Student: The target is an IS110 family transposase from Gluconobacter, with this sequence: MSAQTVIGIDVSRDWLDGFCLPEKQRFRFQNSPDGHARLLETLQSMPDDLKVGFEATGGQEWELWRVLIRKGINAVQFPPAQIKAFAFSMGKRAKTDQIDAELIARFMVVRPEA

The starting design is a 75-residue minibinder: SMEAFKKALEYLAENMGKYFWKDDLSKAKVLKLMKQRLRVYGFSKKVEENEELIKKYVDKAFEIGEKYKAAAAAQ

The predicted pose of the binder on its target:
């Protein structure tokens, strides 16, 4: 079977940083209405079965989630603790406890579907 | 705990009301999304056991959304 395209997005106040698997491509858009529109344009060029994932945090991700839902894009969210545990299980010691787009994307590839 | 679950429901109702009111989503869709987020928060068993309570908070999310819609119309 061909691998599903997954995109991990690291959501911050000002930025959406993405990492795409299996292609191993990166992108950055503003966390703003204009940046969301440009992100959606990029996603439209990708396979229809793509999956977008990001952390379920305390607010910075809500508008991104809204626009993905409106466009019917398969969006999944994860608690930060699960992503950190995944990083630890891979033998990485997170000296800064940072979760980035690549880590999110790799977590999506190995996580059993709920 | 049930107290933690209800606090999560309150948070979700407020934020789903705040952010989704422009998108004209159905109550069935909002219910699905609320359950999805509750499972992410670790409440999968309570989601299975408490659907009617969750539906009440879906109603609350729509009530909150109407407040945001009314405030926007007044501007």
């Amino acid at each position: 079977m061909s691998a599903q395209t997954v995109i991990g997005i690291d959501v911050s106040r000002d930025w959406l940083d993405g990492f795409c698997l299996p292609e191993k491509q990166r992108f950055r858009f503003q966390n703003s209405p204009d940046g969301h529109a440009r992100l959606l344009e990029t996603l439209q060029s990708m396979p229809d079965d793509l999956k977008v994932g990001f952390e379920a945090t305390g607010g910075q991700e809500w508008e991104l989630w809204r626009v993905l839902i409106r466009k019917g894009i398969n969006a999944v969210q994860f608690p930060p603790a699960q992503i950190k545990a995944f990083a630890f299980s891979m033998g990485k010691r997170a000296k800064t406890d940072q979760i980035d787009a690549e880590l999110i994307a790799r977590f999506m590839v190995v996580r059993p579907e709920a | 705990s049930m107290e933690a679950f209800k606090k999560a429901l309150e948070y979700l109702a407020e934020n789903m009301g705040k952010y989704f009111w422009k998108d004209d989503l159905s109550k069935a869709k909002v219910l699905k999304l609320m359950k999805q987020r509750l499972r992410v928060y670790g409440f999968s068993k309570k989601v299975e056991e408490n659907e009617e309570l969750i539906k009440k908070y879906v109603d609350k999310a729509f009530e909150i959304g109407e407040k945001y819609k009314a405030a926007a119309a007044a501007q």

How does it sit on the target?

Tutor: All structures and binding changes here are computed rather than measured, reflecting how a structure prediction model rates each variant's interface.

The binder's first helix gathers Y11, L12, N15, M16, Y19 and F20 around W62, a tryptophan on a target helix. F20 also reaches the target's W65 and R66, and D23, in the binder loop that follows, forms a salt bridge with R66.

From the binder's second helix, L33 rests against target W65 and I69, Q36 hydrogen-bonds to the backbone of target A75, and V40 meets the target strand at Q77 and F78. Binder R37 lies along target A56, W62 and W65, with a salt bridge to E61 and a hydrogen bond to Q77. This is our first template, meaning the best design so far, on which mutations are made and judged.

Student: What does F20→I do in the first helix?

Tutor: Computed binding goes down sharply. Phenylalanine lies against target W62, W65 and R66, whereas the isoleucine design has no reliable placement. A short, branched side chain probably cannot replace a flat ring among those tryptophans.

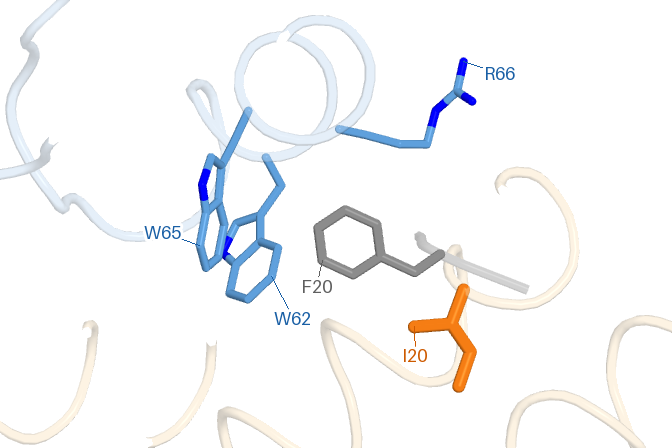
F20→I laid onto the template's pose, with the old side chain gray, the new one orange and target W62, W65 and R66 blue. Here and below, any dashes link polar atoms that lie close in one sampled model; the discussion ignores those that don't recur across predictions.

Student: And a larger ring, F20→W?

Tutor: The modelled interface deteriorates badly, and the binder's position becomes uncertain. Tryptophan is aromatic too, but its double ring may be too bulky for the space phenylalanine fills.

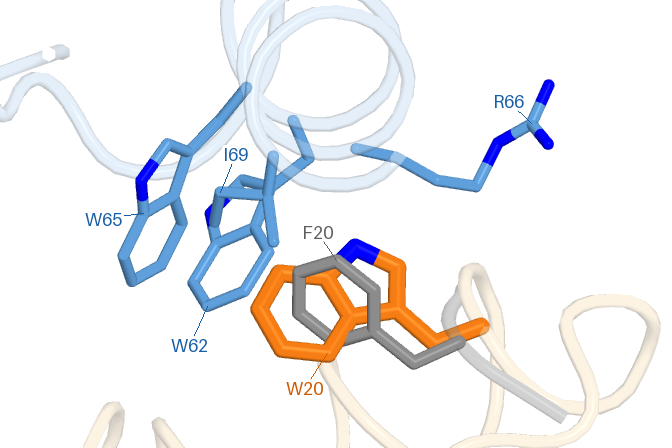
F20→W beside target W62, W65, R66 and I69.

Student: What about Y19→Q, one position earlier?

Tutor: Computed binding falls a long way. Tyrosine helps cover target W62, and with glutamine no dependable arrangement emerges. A flexible amide presumably offers the tryptophan much less than a broad ring does.

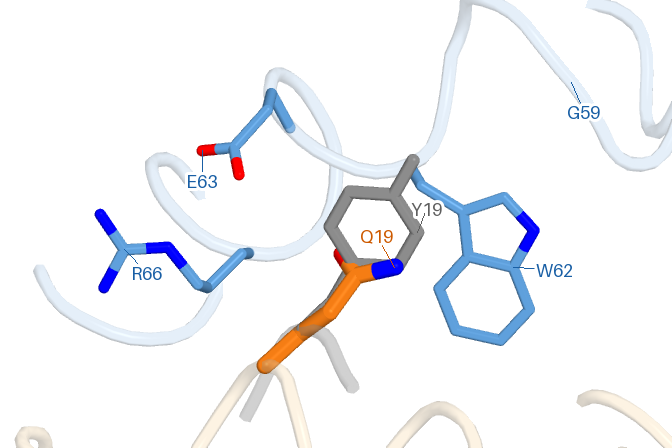
Y19→Q with target G59, W62, E63 and R66.

Student: How does F20→Y fare?

Tutor: The modelled interface deteriorates severely, leaving no trustworthy contacts to inspect. Tyrosine adds only a hydroxyl, so the site by target W62 and W65 may lack either room or a hydrogen-bond partner for it.

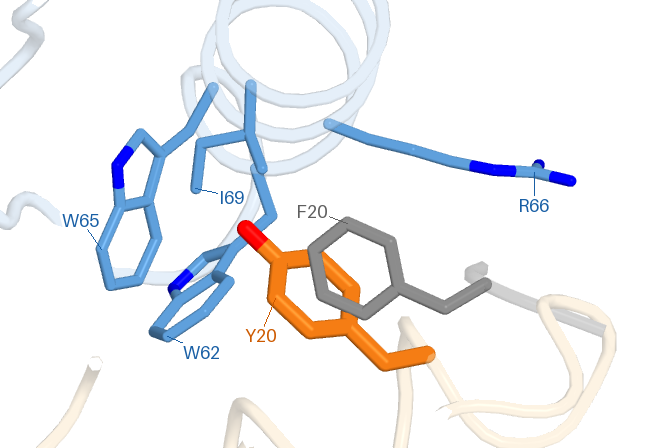
F20→Y near target W62, W65, R66 and I69.

Student: What happens with K29→L + V40→L in the second helix?

Tutor: Computed binding goes down. Binder position 29 only grazes target I69 with either residue. L40 keeps valine's contacts with target Q77 and F78 and adds P79, but binder Q36 loses its hydrogen bond to target A75. The longer side chain might nudge the helix along the strand, though the two mutations' effects cannot be separated.

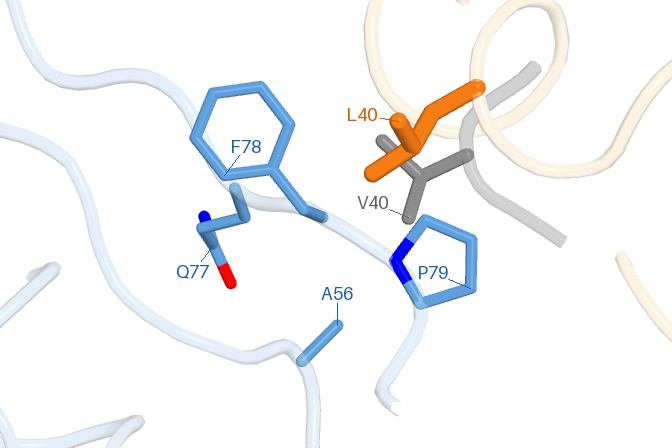
V40→L with target A56, Q77, F78 and P79.

Student: And L33→I, in the same helix?

Tutor: The modelled interface deteriorates. Leucine touches target W65 and I69, while isoleucine keeps only I69. Binder R37 also loses its salt bridge to target E61 and its packing against A56 and W62. Moving the branch closer to the backbone seems to disturb the neighbour one turn away.

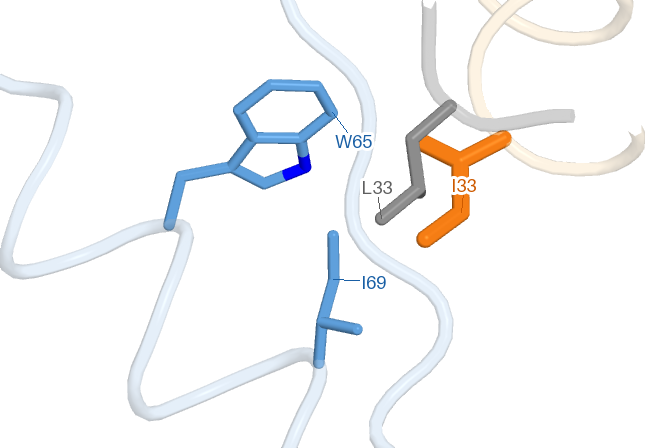
L33→I beside target W65 and I69.

Student: What does V40→F give?

Tutor: A large drop in computed binding. Valine fits against target Q77 and F78, but the phenylalanine design cannot be placed with confidence. The ring may be too large for that spot.

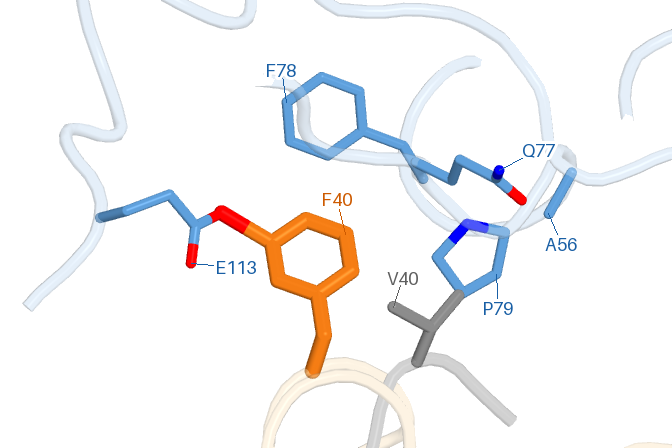
V40→F with target A56, Q77, F78, P79 and E113.

Student: How about introducing a charge with F20→D?

Tutor: Computed binding goes down steeply, with no convincing bound arrangement. Aspartate could in principle pair with target R66, but it removes the ring from W62 and W65 and would probably bury a charge beside them. The starting design remains the template.

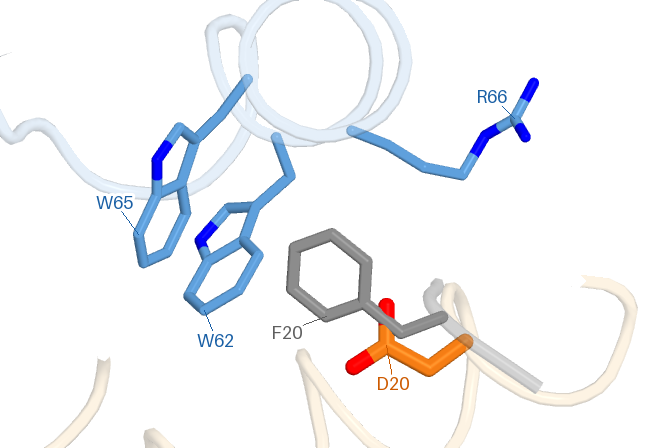
F20→D laid onto the template's pose, by target W62, W65 and R66.

Student: What about L25→F, in the loop?

Tutor: Computed binding goes up, and this design becomes the template. Leucine has no steady contact, whereas phenylalanine lies against target R66, I69 and R70. Binder Y19 now touches target E63, and binder K22 forms a salt bridge with it, though close to the like charge of R66. The binder gives up Q36's bond to target A75 and V40's contact with Q77. The gain could come from the ring itself or from how the loop settles.

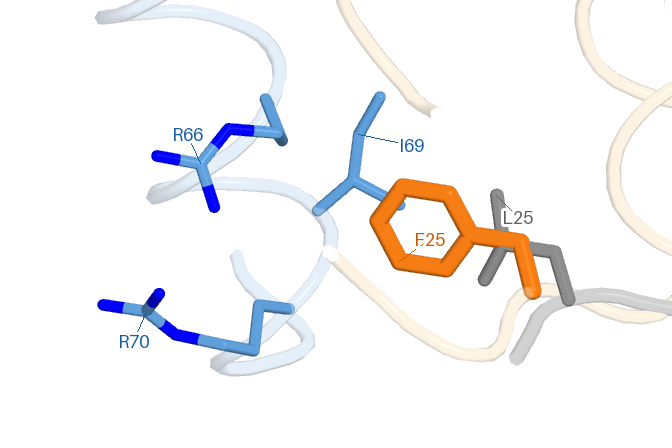
L25→F with target R66, I69 and R70.

Student: What follows from N15→D + V40→Y, in the first and second helices?

Tutor: The modelled interface deteriorates greatly. In the template, N15 touches target W62 and V40 touches target F78 and P79; this design has no credible placement. The V40→F result casts suspicion on the tyrosine, but the pair alone cannot settle that.

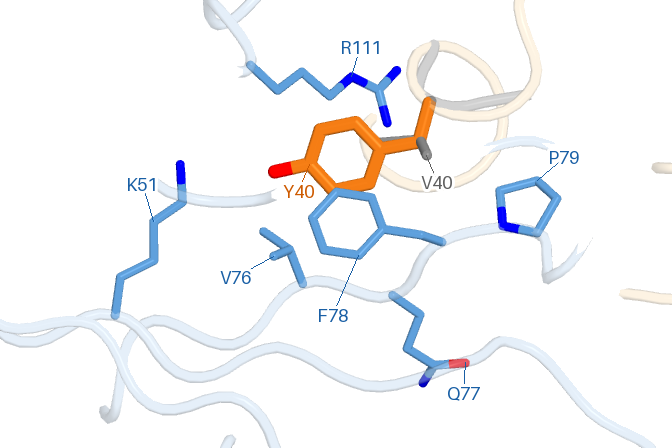
V40→Y laid onto the template's pose, near target V76, Q77, F78 and P79.

Student: And F25→N + S44→G, in the loop and third helix?

Tutor: Computed binding is about the same, so the template keeps F25 and S44. Asparagine merely brushes target I69, binder position 44 has no steady contact either way, and binder V40 regains target Q77. The contacts do not readily explain why losing the ring's packing costs so little, but it appears dispensable in this combination.

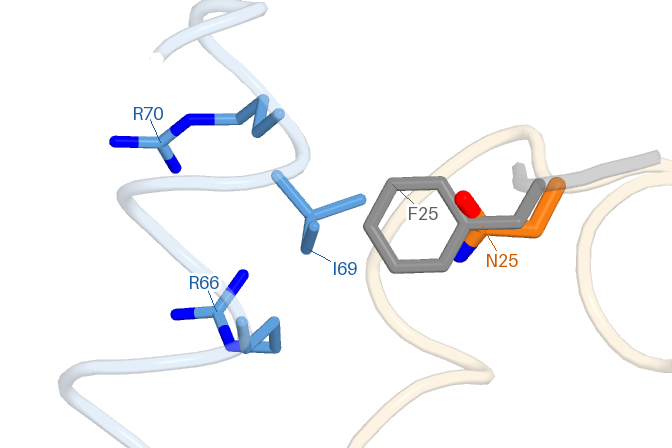
F25→N beside target R66, I69 and R70.

Student: What does F20→Y do with F25 in place?

Tutor: Computed binding again goes down heavily. Here F20 contacts target I69 as well as W62, W65 and R66, and tyrosine leaves the docking uncertain. The altered loop apparently makes the hydroxyl no easier to accommodate.

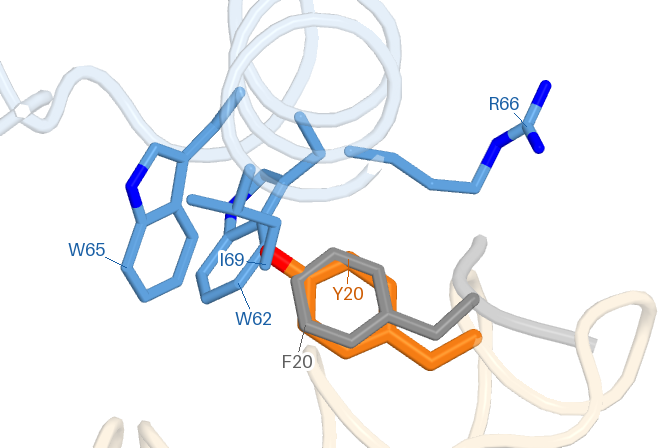
F20→Y with target W62, W65, R66 and I69.

Student: And N15→D by itself?

Tutor: The modelled interface improves, so D15 joins F25 in the template. Aspartate touches target W62 as asparagine does. Binder Q36 recovers its bond to target A75 and V40 its contact with Q77, while binder Y11 loses its hydrogen bond to W62. No salt bridge appears to explain the benefit of the charge. The result does point to V40→Y as the damaging half of the earlier pair.

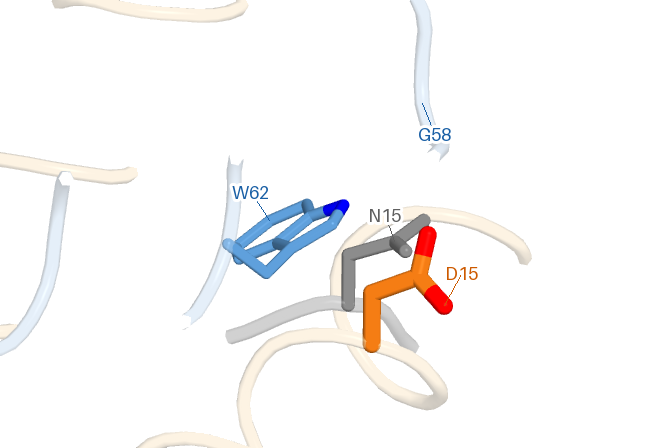
N15→D near target G58 and W62.

Student: What does K22→P do in the loop?

Tutor: Computed binding plunges, and the binder has no dependable position. Lysine pairs with target E63 and lies against R66. Proline removes the charge and restricts the backbone, and either could matter.

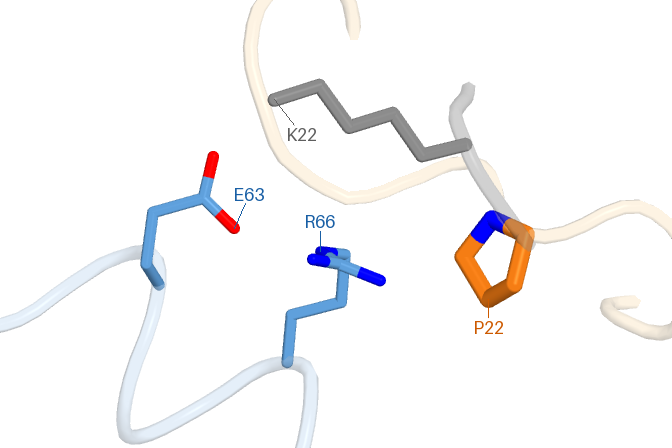
K22→P laid onto the template's pose, by target E63 and R66.

Student: How does D15→G + Y41→F turn out?

Tutor: The modelled interface holds roughly level, and the template stays. Glycine hardly reaches target W62, while second-helix position 41 goes from skimming target A56 to packing against A56, F78 and P79. Binder Y11 regains its hold on W62, and V40's backbone bonds to target Q82. Against that, the binder's L12, Q36 and R37 lose contacts with target W62, A75 and A56, respectively. Gains and losses may cancel.

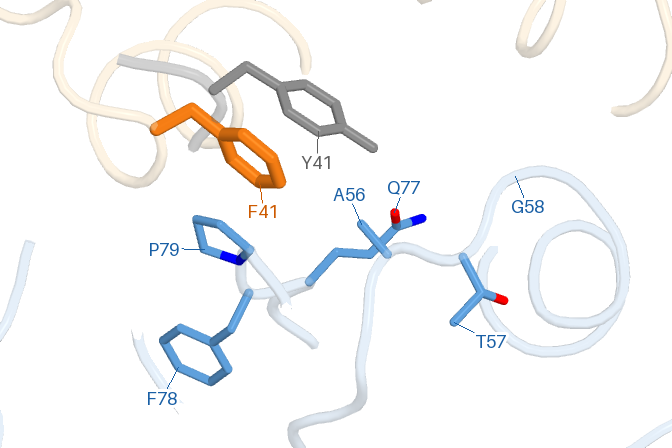
Y41→F with target A56, T57, G58, Q77, F78 and P79.

Student: What about K22→L?

Tutor: Computed binding goes far down, with no reliable complex predicted. Leucine is much easier on a backbone than proline, so the missing salt bridge to target E63 becomes the likelier shared cause.

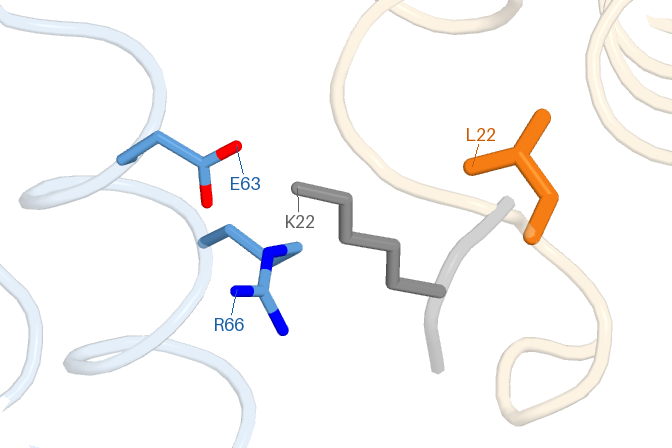
K22→L laid onto the template's pose, near target E63 and R66.

Student: And M16→F + Q36→Y, in the first and second helices?

Tutor: The modelled interface improves, and both mutations enter the template. F16 keeps methionine's contacts with target W62 and W65, now offering them a rigid ring. At binder position 36, the hydrogen bond moves from the backbone of target A75 to that of Q77, and tyrosine also rests against Q77. Either ring might give a snugger fit, but neither can be credited alone.

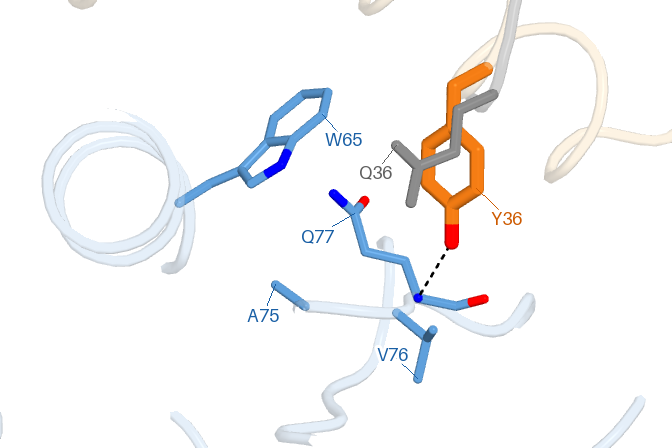
Q36→Y with target W65, A75, V76 and Q77.

Student: What happens with K22→Y?

Tutor: Computed binding drops sharply. Tyrosine lies against target R66 and hydrogen-bonds to it, but the salt bridge to E63 is gone, and binder F25 loses its contact with R66. Removing the nearby like charge seemingly cannot make up for those losses.

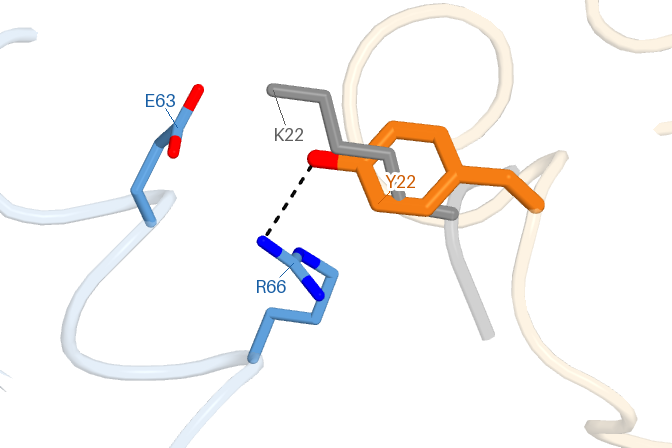
K22→Y beside target E63 and R66.

Student: Which design comes out best overall?

Tutor: The one carrying L25→F + N15→D + M16→F + Q36→Y. Its computed binding is far above the starting design's, and its interface is confidently predicted. Its sequence is: SMEAFKKALEYLAEDFGKYFWKDDFSKAKVLKLMKYRLRVYGFSKKVEENEELIKKYVDKAFEIGEKYKAAAAAQ

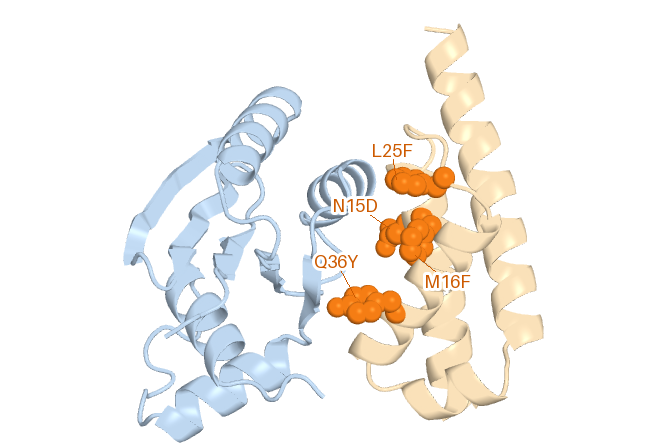
The whole final complex, with the target pale blue, the binder pale orange and side chains that differ from the start as orange spheres.

Student: So what does this target want from a binder?

Tutor: The predictions favor aromatic and hydrophobic cover for target W62 and W65, supplied by binder L12, F16, Y19, F20 and L33. Position 20 strongly prefers phenylalanine to isoleucine, tryptophan, tyrosine or aspartate. Position 19 prefers tyrosine to glutamine, and 33 prefers leucine to isoleucine.

Around that core they favor complementary charges: binder K22 with target E63, binder D23 with target R66 and R70, and binder R37 with target E61. Only K22 is probed directly, and proline, leucine and tyrosine all cost a great deal there.

Binder D15 and F25 each raise computed binding, though both can be replaced in paired mutations with little change, and F16 with Y36 helps as a pair. Against the target strand, the predictions favor keeping a compact valine at binder position 40 and avoiding aromatic rings there.